The target is a DUF1364 domain-containing protein.

Target sequence: MEVSVKSIYRSAKWLAAVRQLDCCVLCRRWGVQAAHRNEDKGMGLKVDDSLTAALCVDCHHAIDNGSELTREERRALMDRAIVLTLRELTRRGLVVPK

Starting nanobody (VHH), numbered sequentially along the chain: EVQLVESGGGLVQPGGSLRLSCAASGFYFHLYDMYWVRQAPGKGLEWVSEIDNPGETTKYPQSVRGRFTISRDNAKNTLYLQMNSLRPEDTAVYYCAKARGVSVFSSGGRDIDVRGQGTLVTVSS

Predicted starting complex, target first:
């Protein structure tokens, strides 16, 4: 039996669930985007839809382009935001195990 | 450049009220926990209040609990301290301070970065 190669997780339902959280997981401002974890530079790989955070425009900008944070700080902040988003998704019953 | 500018201090009678403001710039204000600290004449710094970055959780030492209220307006990059029922022992220079690191990285403790000139509060008859 042939072992299949893992594919990138893609789910419009997951991204819609992230947008339903309404408030930024970092600063609680109303109005969120489903922000993917940044692609590593030079790799070109797409990021799984499950690696997304509910972020307001200002926090998304600070993570993507913030001049007052190092790249390492921006990555850590994004990873924390993904963790907080997953917590909210499960607390609201938007994501459940089968 | 991080800047914190305190205002609103003054002379007030015991039992009176004052509202302090702190204008913040040079950092992503909404990502940091914020603090008020004070220094009475001839004494060291004393922590007075703490507010988390979204403004949802506040903490106070027993000496001011029930009399002082910390708040923030993240749209205006401004921190506030409402001080009611003021006592002579509240006389001090009050400073706002930011946490050294962004709130979501905090491992606990008060790693405070005091930068401003402060605002003087004098409570006297």
């Amino acid at each position: 039996m042939e072992v299949s190669v893992k594919s990138i997780y893609r789910s419009a339902k997951w991204l819609a669930a992230v947008r339903q959280l309404d408030c930024c997981v970092l600063c609680r401002r109303w109005g969120v985007q489903a922000a993917h974890r940044n692609e590593d530079k030079g790799m070109g790989l797409k990021v799984d839809d499950s690696l997304t955070a509910a972020l307001c425009v200002d926090c998304h900008h600070a993570i993507d382009n913030g001049s007052e944070l190092t790249r390492e700080e921006r990555r850590a902040l994004m990873d924390r935001a993904i963790v907080l988003t997953l917590r909210e998704l499960t607390r609201r019953g938007l994501v459940v195990p089968k | 450049e991080v800047q914190l500018v305190e205002s609103g201090g003054g002379l007030v009678q015991p039992g009176g009220s004052l509202r302090l403001s702190c204008a913040a710039s040079g950092f992503y204000f909404h990502l940091y926990d914020m603090y008020w600290v004070r220094q009475a004449p001839g004494k060291g710094l004393e922590w007075v209040s703490e507010i988390d970055n979204p403004g949802e959780t506040t903490k106070y030492p027993q000496s001011v609990r029930g009399r002082f209220t910390i708040s923030r307006d993240n749209a205006k990059n401004t921190l506030y301290l409402q001080m009611n029922s003021l006592r002579p022992e509240d006389t001090a220079v009050y400073y706002c301070a930011k946490a050294r690191g962004v709130s979501v990285f905090s491992s606990g403790g008060r790693d405070i970065d005091v930068r401003g000139q402060g605002t003087l509060v004098t409570v006297s008859s």

All structures and outcomes here are computed rather than measured, with each effect judged by comparing predicted interfaces.

## Round 1: P54->A

P54, in CDR2 of the binder, rests against R28 in a loop of the target. Predicted affinity after P54->A stands above that of the starting design, and the mutant becomes the parent sequence, on which further mutations are made.

A54 keeps the contact with target R28, and binder F105, in CDR3, gains one with target R80. Removing the proline ring may let CDR2 relax and the binder settle differently against the target.

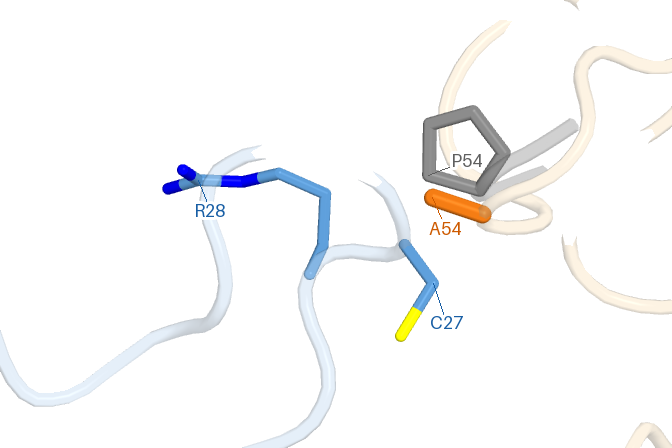
P54->A beside target C27 and R28, with the old side chain in gray, the new one in orange and the target residues in blue. Here and below, any dashes link polar atoms that lie close in one sampled model; the discussion ignores those that don't recur across predictions.

## Round 2: F27->N + H30->R + V104->Q

In CDR1, F27 grazes target E68 and H30 lies against target C27. In CDR3, V104 contacts target L26 and R80, and its backbone forms a hydrogen bond to the latter. The three mutations leave the binder's modelled hold on the target looser than that of the parent sequence, which is retained.

N27 makes a backbone hydrogen bond to target E68 and R30 still meets target C27, but Q104 has no stable contact. Binder F105 also loses target A76 and L77, although L31 reaches target L77 and N53 bonds to target R80. A polar glutamine may unsettle the hydrophobic packing of CDR3, but its effect cannot be separated from the CDR1 changes.

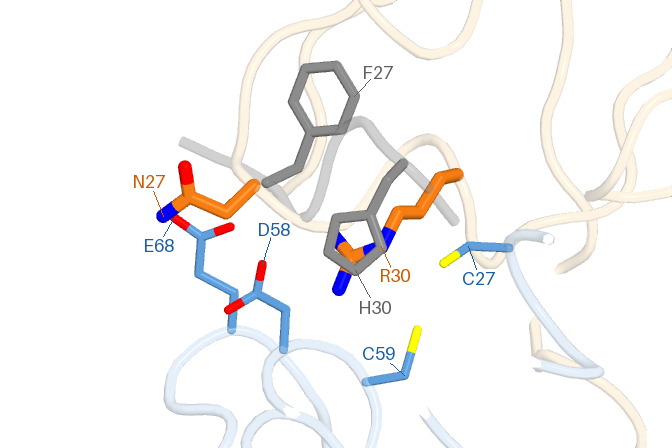
H30->R and F27->N with target C27, D58, C59 and E68.

## Round 3: F105->W

Binder F105 lies across A76, L77 and R80 on a helix of the target. When F105->W is introduced, the predicted complex is far weaker, and the mutation is dropped.

The mutant has no reliable binding pose, so its contacts cannot be described. Tryptophan keeps the aromatic character but adds bulk and a polar NH group, suggesting that this site limits the size or polarity of the side chain.

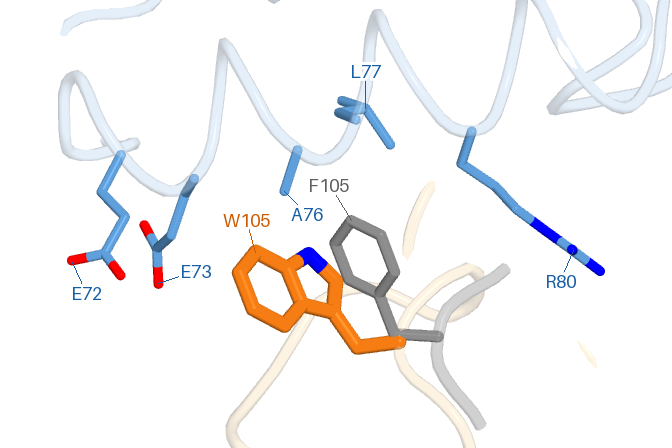
F105->W with target E72, E73, A76, L77 and R80.

## Round 4: Y28->S + V102->Y + F105->E

Y28, in CDR1, covers target A62, G66, E68 and L69 and hydrogen-bonds to the backbone of target S67. In CDR3, V102 touches target L77, while F105 spans target A76, L77 and R80. In the triple mutant, predicted target binding is greatly diminished, and the parent sequence stays.

No dependable pose emerges. Serine removes a broad aromatic surface, tyrosine adds bulk, and glutamate brings charge to a largely nonpolar patch. Any of these could account for the loss.

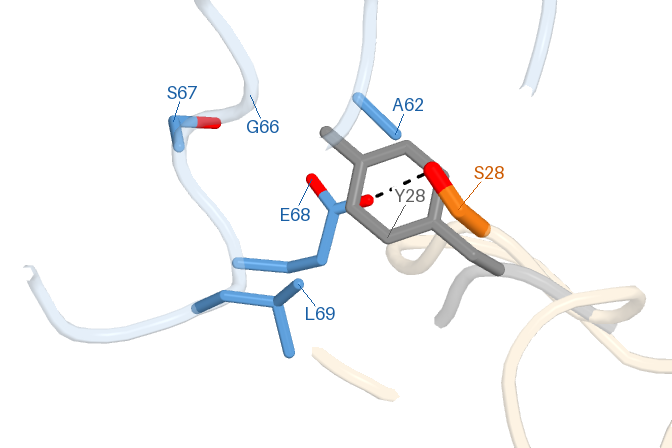
Y28->S with target A62, G66, S67, E68 and L69.

## Round 5: N53->G

N53, in CDR2, forms a hydrogen bond to the backbone of target L26. Against the target, N53->G is predicted to make for a far worse binder, and it is not carried forward.

The binder can no longer be placed with confidence, and here a single mutation is responsible. Glycine removes the side-chain amide and adds flexibility, so asparagine probably serves to fasten CDR2 to the target loop, to maintain the shape of CDR2, or both.

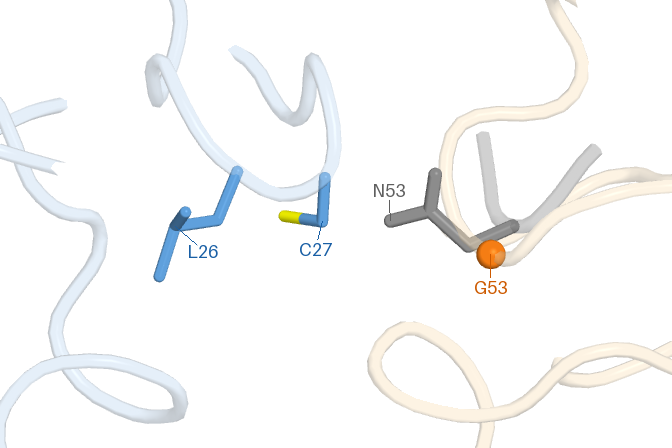
N53->G with target L26 and C27.

## Round 6: Y32->F + A54->L + V104->D

Y32, in CDR1, only brushes target L69. Binder A54 sits against target R28, and V104 engages target L26 and R80. Computed affinity after these mutations stands below that of the parent sequence, so none is kept.

The pose is too uncertain to assign new contacts. Aspartate could in principle pair with target R80, but it would suit the neighbouring L26 poorly. The larger leucine or the missing tyrosine hydroxyl may also contribute.

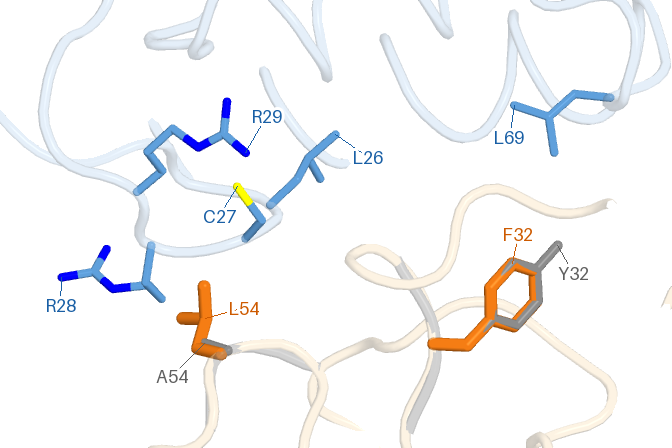
A54->L and Y32->F, laid onto the pose of the earlier design, with target L26, C27, R28, R29 and L69.

## Round 7: F27->H + Y28->E + A54->K

Binder F27 makes marginal contact with target E68, Y28 lies over target A62 and the G66 to L69 loop, and A54 meets target R28. Together, the mutations leave the expected hold on the target far looser, and the parent sequence is unchanged.

With no trustworthy pose, the explanation rests on chemistry. Glutamate would replace an aromatic ring with a negative charge near target E68, and lysine would put a positive charge near target R28. Both lost packing and charge repulsion are plausible.

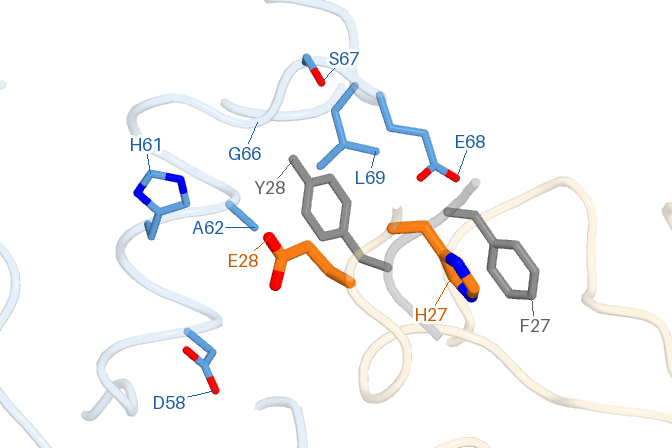
Y28->E and F27->H with target D58, H61, A62, G66, S67, E68 and L69.

## Round 8: N53->V + E56->D + F105->N

In CDR2, N53 bonds to the backbone of target L26 and E56 forms a salt bridge with target R28. In CDR3, F105 contacts target A76, L77 and R80. When the three mutations are introduced, the modelled complex is far weaker, and all are discarded.

Again the binding pose is unresolved. Valine, like glycine in round 5, lacks a hydrogen-bonding side chain, and asparagine offers the target helix little nonpolar surface. The shorter aspartate may also reach target R28 less easily, but the share of each mutation is unknown.

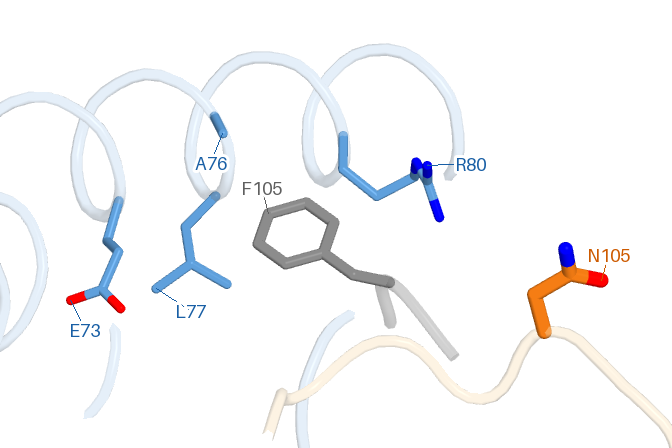
F105->N, laid onto the pose of the earlier design, with target E73, A76, L77 and R80.

## Round 9: V102->I

V102, in CDR3, makes a hydrophobic contact with target L77. In the V102->I mutant, predicted target binding is enhanced, and this design becomes the parent sequence.

I102 touches the same target leucine. Isoleucine retains the branched shape of valine and adds one carbon, so the gain probably comes from filling an existing contact more completely.

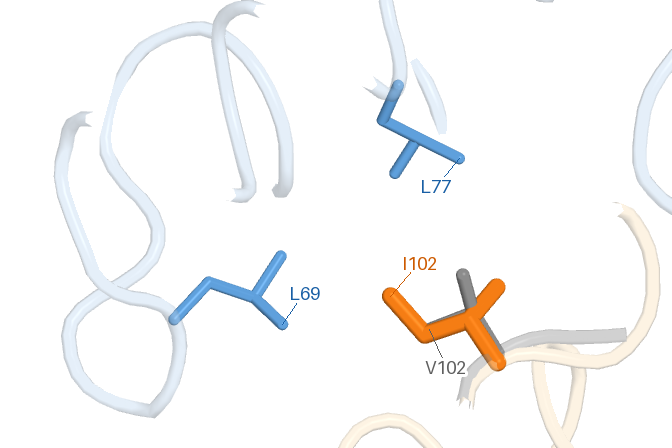
V102->I with target L69 and L77.

## Round 10: E56->I + S107->T + I112->F

Binder E56 lies along target R28 and pairs with its charge, whereas S107 and I112, in CDR3, have no persistent contact with the target. The combination makes for an essentially unchanged binder in the prediction, and it is not adopted.

I56 gives up the salt bridge but still rests on target R28, and neither T107 nor F112 engages the target. The charge pair therefore appears dispensable, perhaps because nonpolar contact with the arginine side chain can stand in for it.

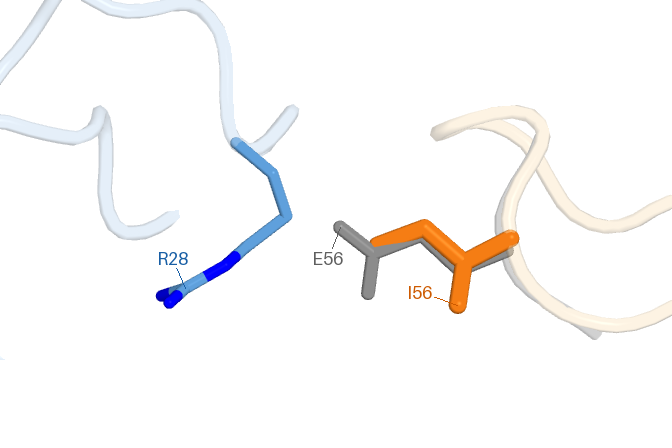
E56->I with target R28.

## Round 11: Y28->I + H30->P + L31->V

All three positions belong to CDR1. Y28 covers target A62 and the G66 to L69 loop, H30 contacts target C27, and L31 lightly touches target L26, C59, L69 and L77. Predicted affinity after these mutations stands far below that of the parent sequence, which remains in place.

The mutant cannot be positioned reliably. Isoleucine lacks the ring and hydroxyl of tyrosine, proline may distort the loop, and valine has less reach than leucine. Serine, glutamate and isoleucine at position 28 all accompany large losses, though always alongside other mutations.

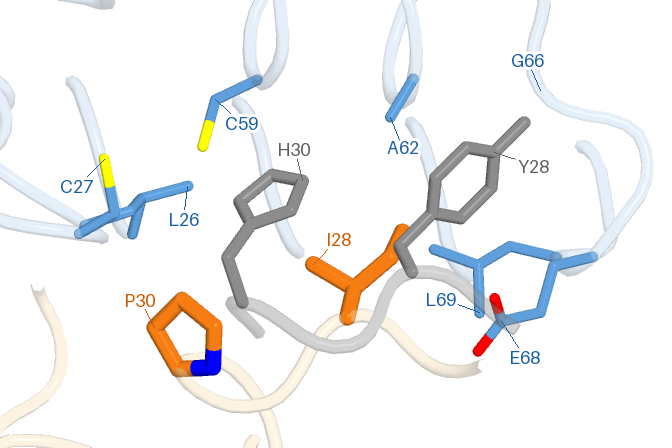
Y28->I and H30->P with target L26, C27, C59, A62, G66, E68 and L69.

## Round 12: H30->Q + E56->I + G101->E

Binder H30 touches target C27, E56 is salt-bridged to target R28, and G101, in CDR3, has no stable partner on the target. These mutations leave the binder's predicted hold tighter, and all three enter the parent sequence.

Q30 now contacts target C59 as well as C27. I56 stays against target R28, and E101 makes no lasting contact. Since E56->I was part of a neutral combination in round 10, the wider contact of glutamine is an attractive explanation, but an effect of E101 on the shape of CDR3 cannot be excluded.

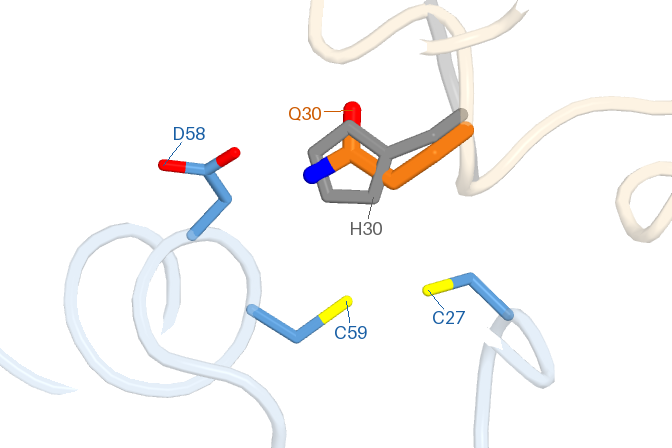
H30->Q with target C27, D58 and C59.

## Round 13: Y32->R

Y32, in CDR1, makes only glancing contact with target L69. When Y32->R is introduced, the computed complex is weaker, and tyrosine is kept.

R32 finds no steady partner, and contacts shift elsewhere. Binder Y28 loses its hydrogen bond to target S67, L31 leaves target L26, and I56 leaves target R28. New contacts from binder A54 and N74 to target C27, and from I102 to target L69, apparently do not compensate. Y32 may thus help to position its neighbours despite touching little of the target itself.

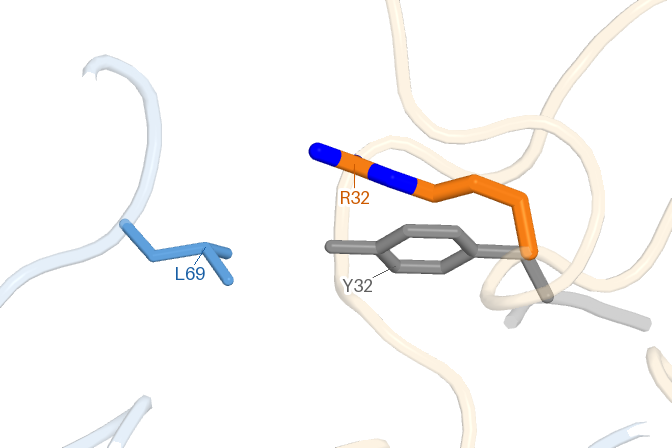
Y32->R with target L69.

## Round 14: S107->T

S107, in CDR3, has no sustained contact with the target and is now mutated alone. In the S107->T mutant, modelled target binding is preserved at about the same level, and the parent sequence keeps serine.

T107 likewise stays off the target, although binder L31 gains a contact with target L77. The result agrees with round 10 and suggests that this position tolerates a conservative change.

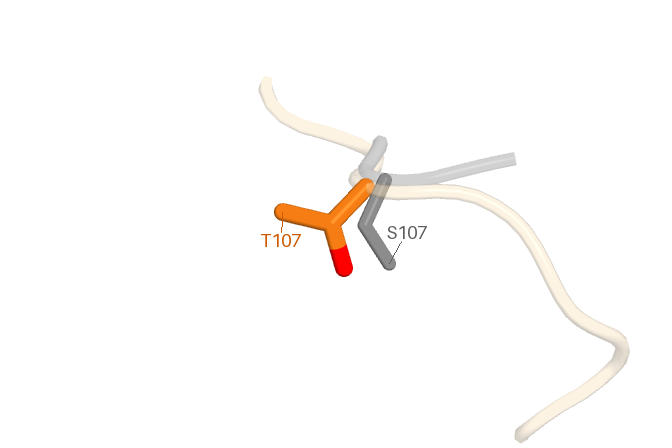
S107->T, with no target residue close enough to be drawn.

## Round 15: G26->S + A99->S + I112->F

G26, in CDR1, just reaches target E68, while A99 and I112, in CDR3, make no regular contact with the target. These mutations are predicted to make for a better binder, and they are carried into the parent sequence.

The contacts do not explain the gain: S26 still only skims target E68, and S99 and F112 remain unengaged. An effect on loop conformation is possible, but no single mutation can be credited.

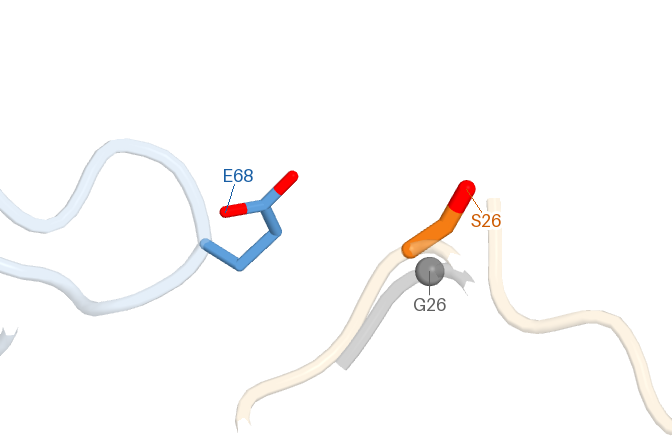
G26->S with target E68.

## Round 16: F105->Y

This mutation adds a hydroxyl to the CDR3 ring that lies on target A76, L77 and R80. Expected affinity after F105->Y stands below that of the parent sequence, and phenylalanine is retained.

Y105 hydrogen-bonds to the backbone of target E72 and E73 and rests on target E73 and A76, giving up L77 and R80. Binder L31 and V104 both lose target L26, and Y28 loses its bond to target S67. Meanwhile, binder A54 and N74 gain target C27, and I102 gains target E73. Satisfying the hydroxyl seems to draw the ring along the helix, at a cost in packing that the new hydrogen bonds do not repay.

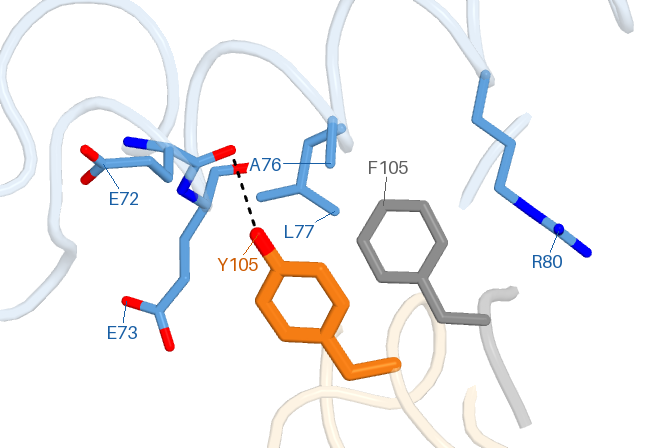
F105->Y with target E72, E73, A76, L77 and R80.

## Round 17: F105->L

Here an aliphatic side chain replaces the same ring on target A76, L77 and R80. F105->L leaves the binder's predicted hold about as it was, and the parent sequence is not replaced.

L105 contacts the same target residues as phenylalanine. Together with the losses for tryptophan and tyrosine, this suggests that the site needs a nonpolar side chain of moderate size, which need not be aromatic.

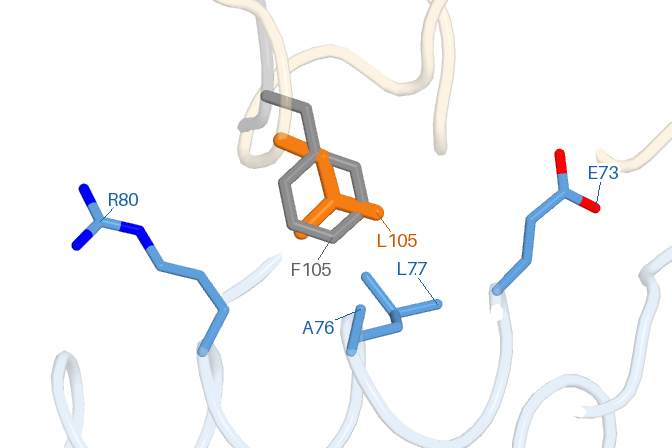
F105->L with target E73, A76, L77 and R80.

## The resulting design and the target's preferences

The best design overall is that of round 15, which is predicted to bind far better than the starting nanobody. It carries G26->S + H30->Q + P54->A + E56->I + A99->S + G101->E + V102->I + I112->F.

Final sequence: EVQLVESGGGLVQPGGSLRLSCAASSFYFQLYDMYWVRQAPGKGLEWVSEIDNAGITTKYPQSVRGRFTISRDNAKNTLYLQMNSLRPEDTAVYYCAKSREISVFSSGGRDFDVRGQGTLVTVSS

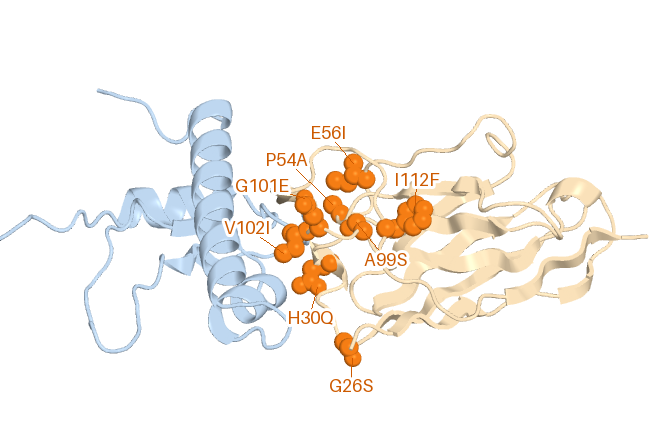
The whole final complex, with the target in pale blue, the binder in pale orange and the side chains that differ from the start as orange spheres.

The final interface is modelled with confidence and involves all three CDRs. In CDR1, the predictions favor keeping Y28, which covers target A62, G66, E68 and L69 and hydrogen-bonds to target E68 and the S67 backbone. Binder Q30 meets target C27 and C59, and the hydrophobic L31 bridges target L26 and L77. In CDR2, they favor the amide of N53 for its bond to the backbone of target L26, and alanine over proline at position 54, against target R28.

In CDR3, the predictions favor nonpolar side chains: isoleucine at 102 on target L77, valine at 104 against target L26 and R80, and phenylalanine or leucine at 105 on target A76, L77 and R80. A salt bridge from binder position 56 appears optional, and position 107 accepts serine or threonine.

Single mutations argue against glycine at binder position 53, arginine at 32, and tryptophan or tyrosine at 105. Less directly, because the evidence comes from combined mutations, the predictions also disfavor replacing Y28 or placing polar or charged side chains at 104 and 105.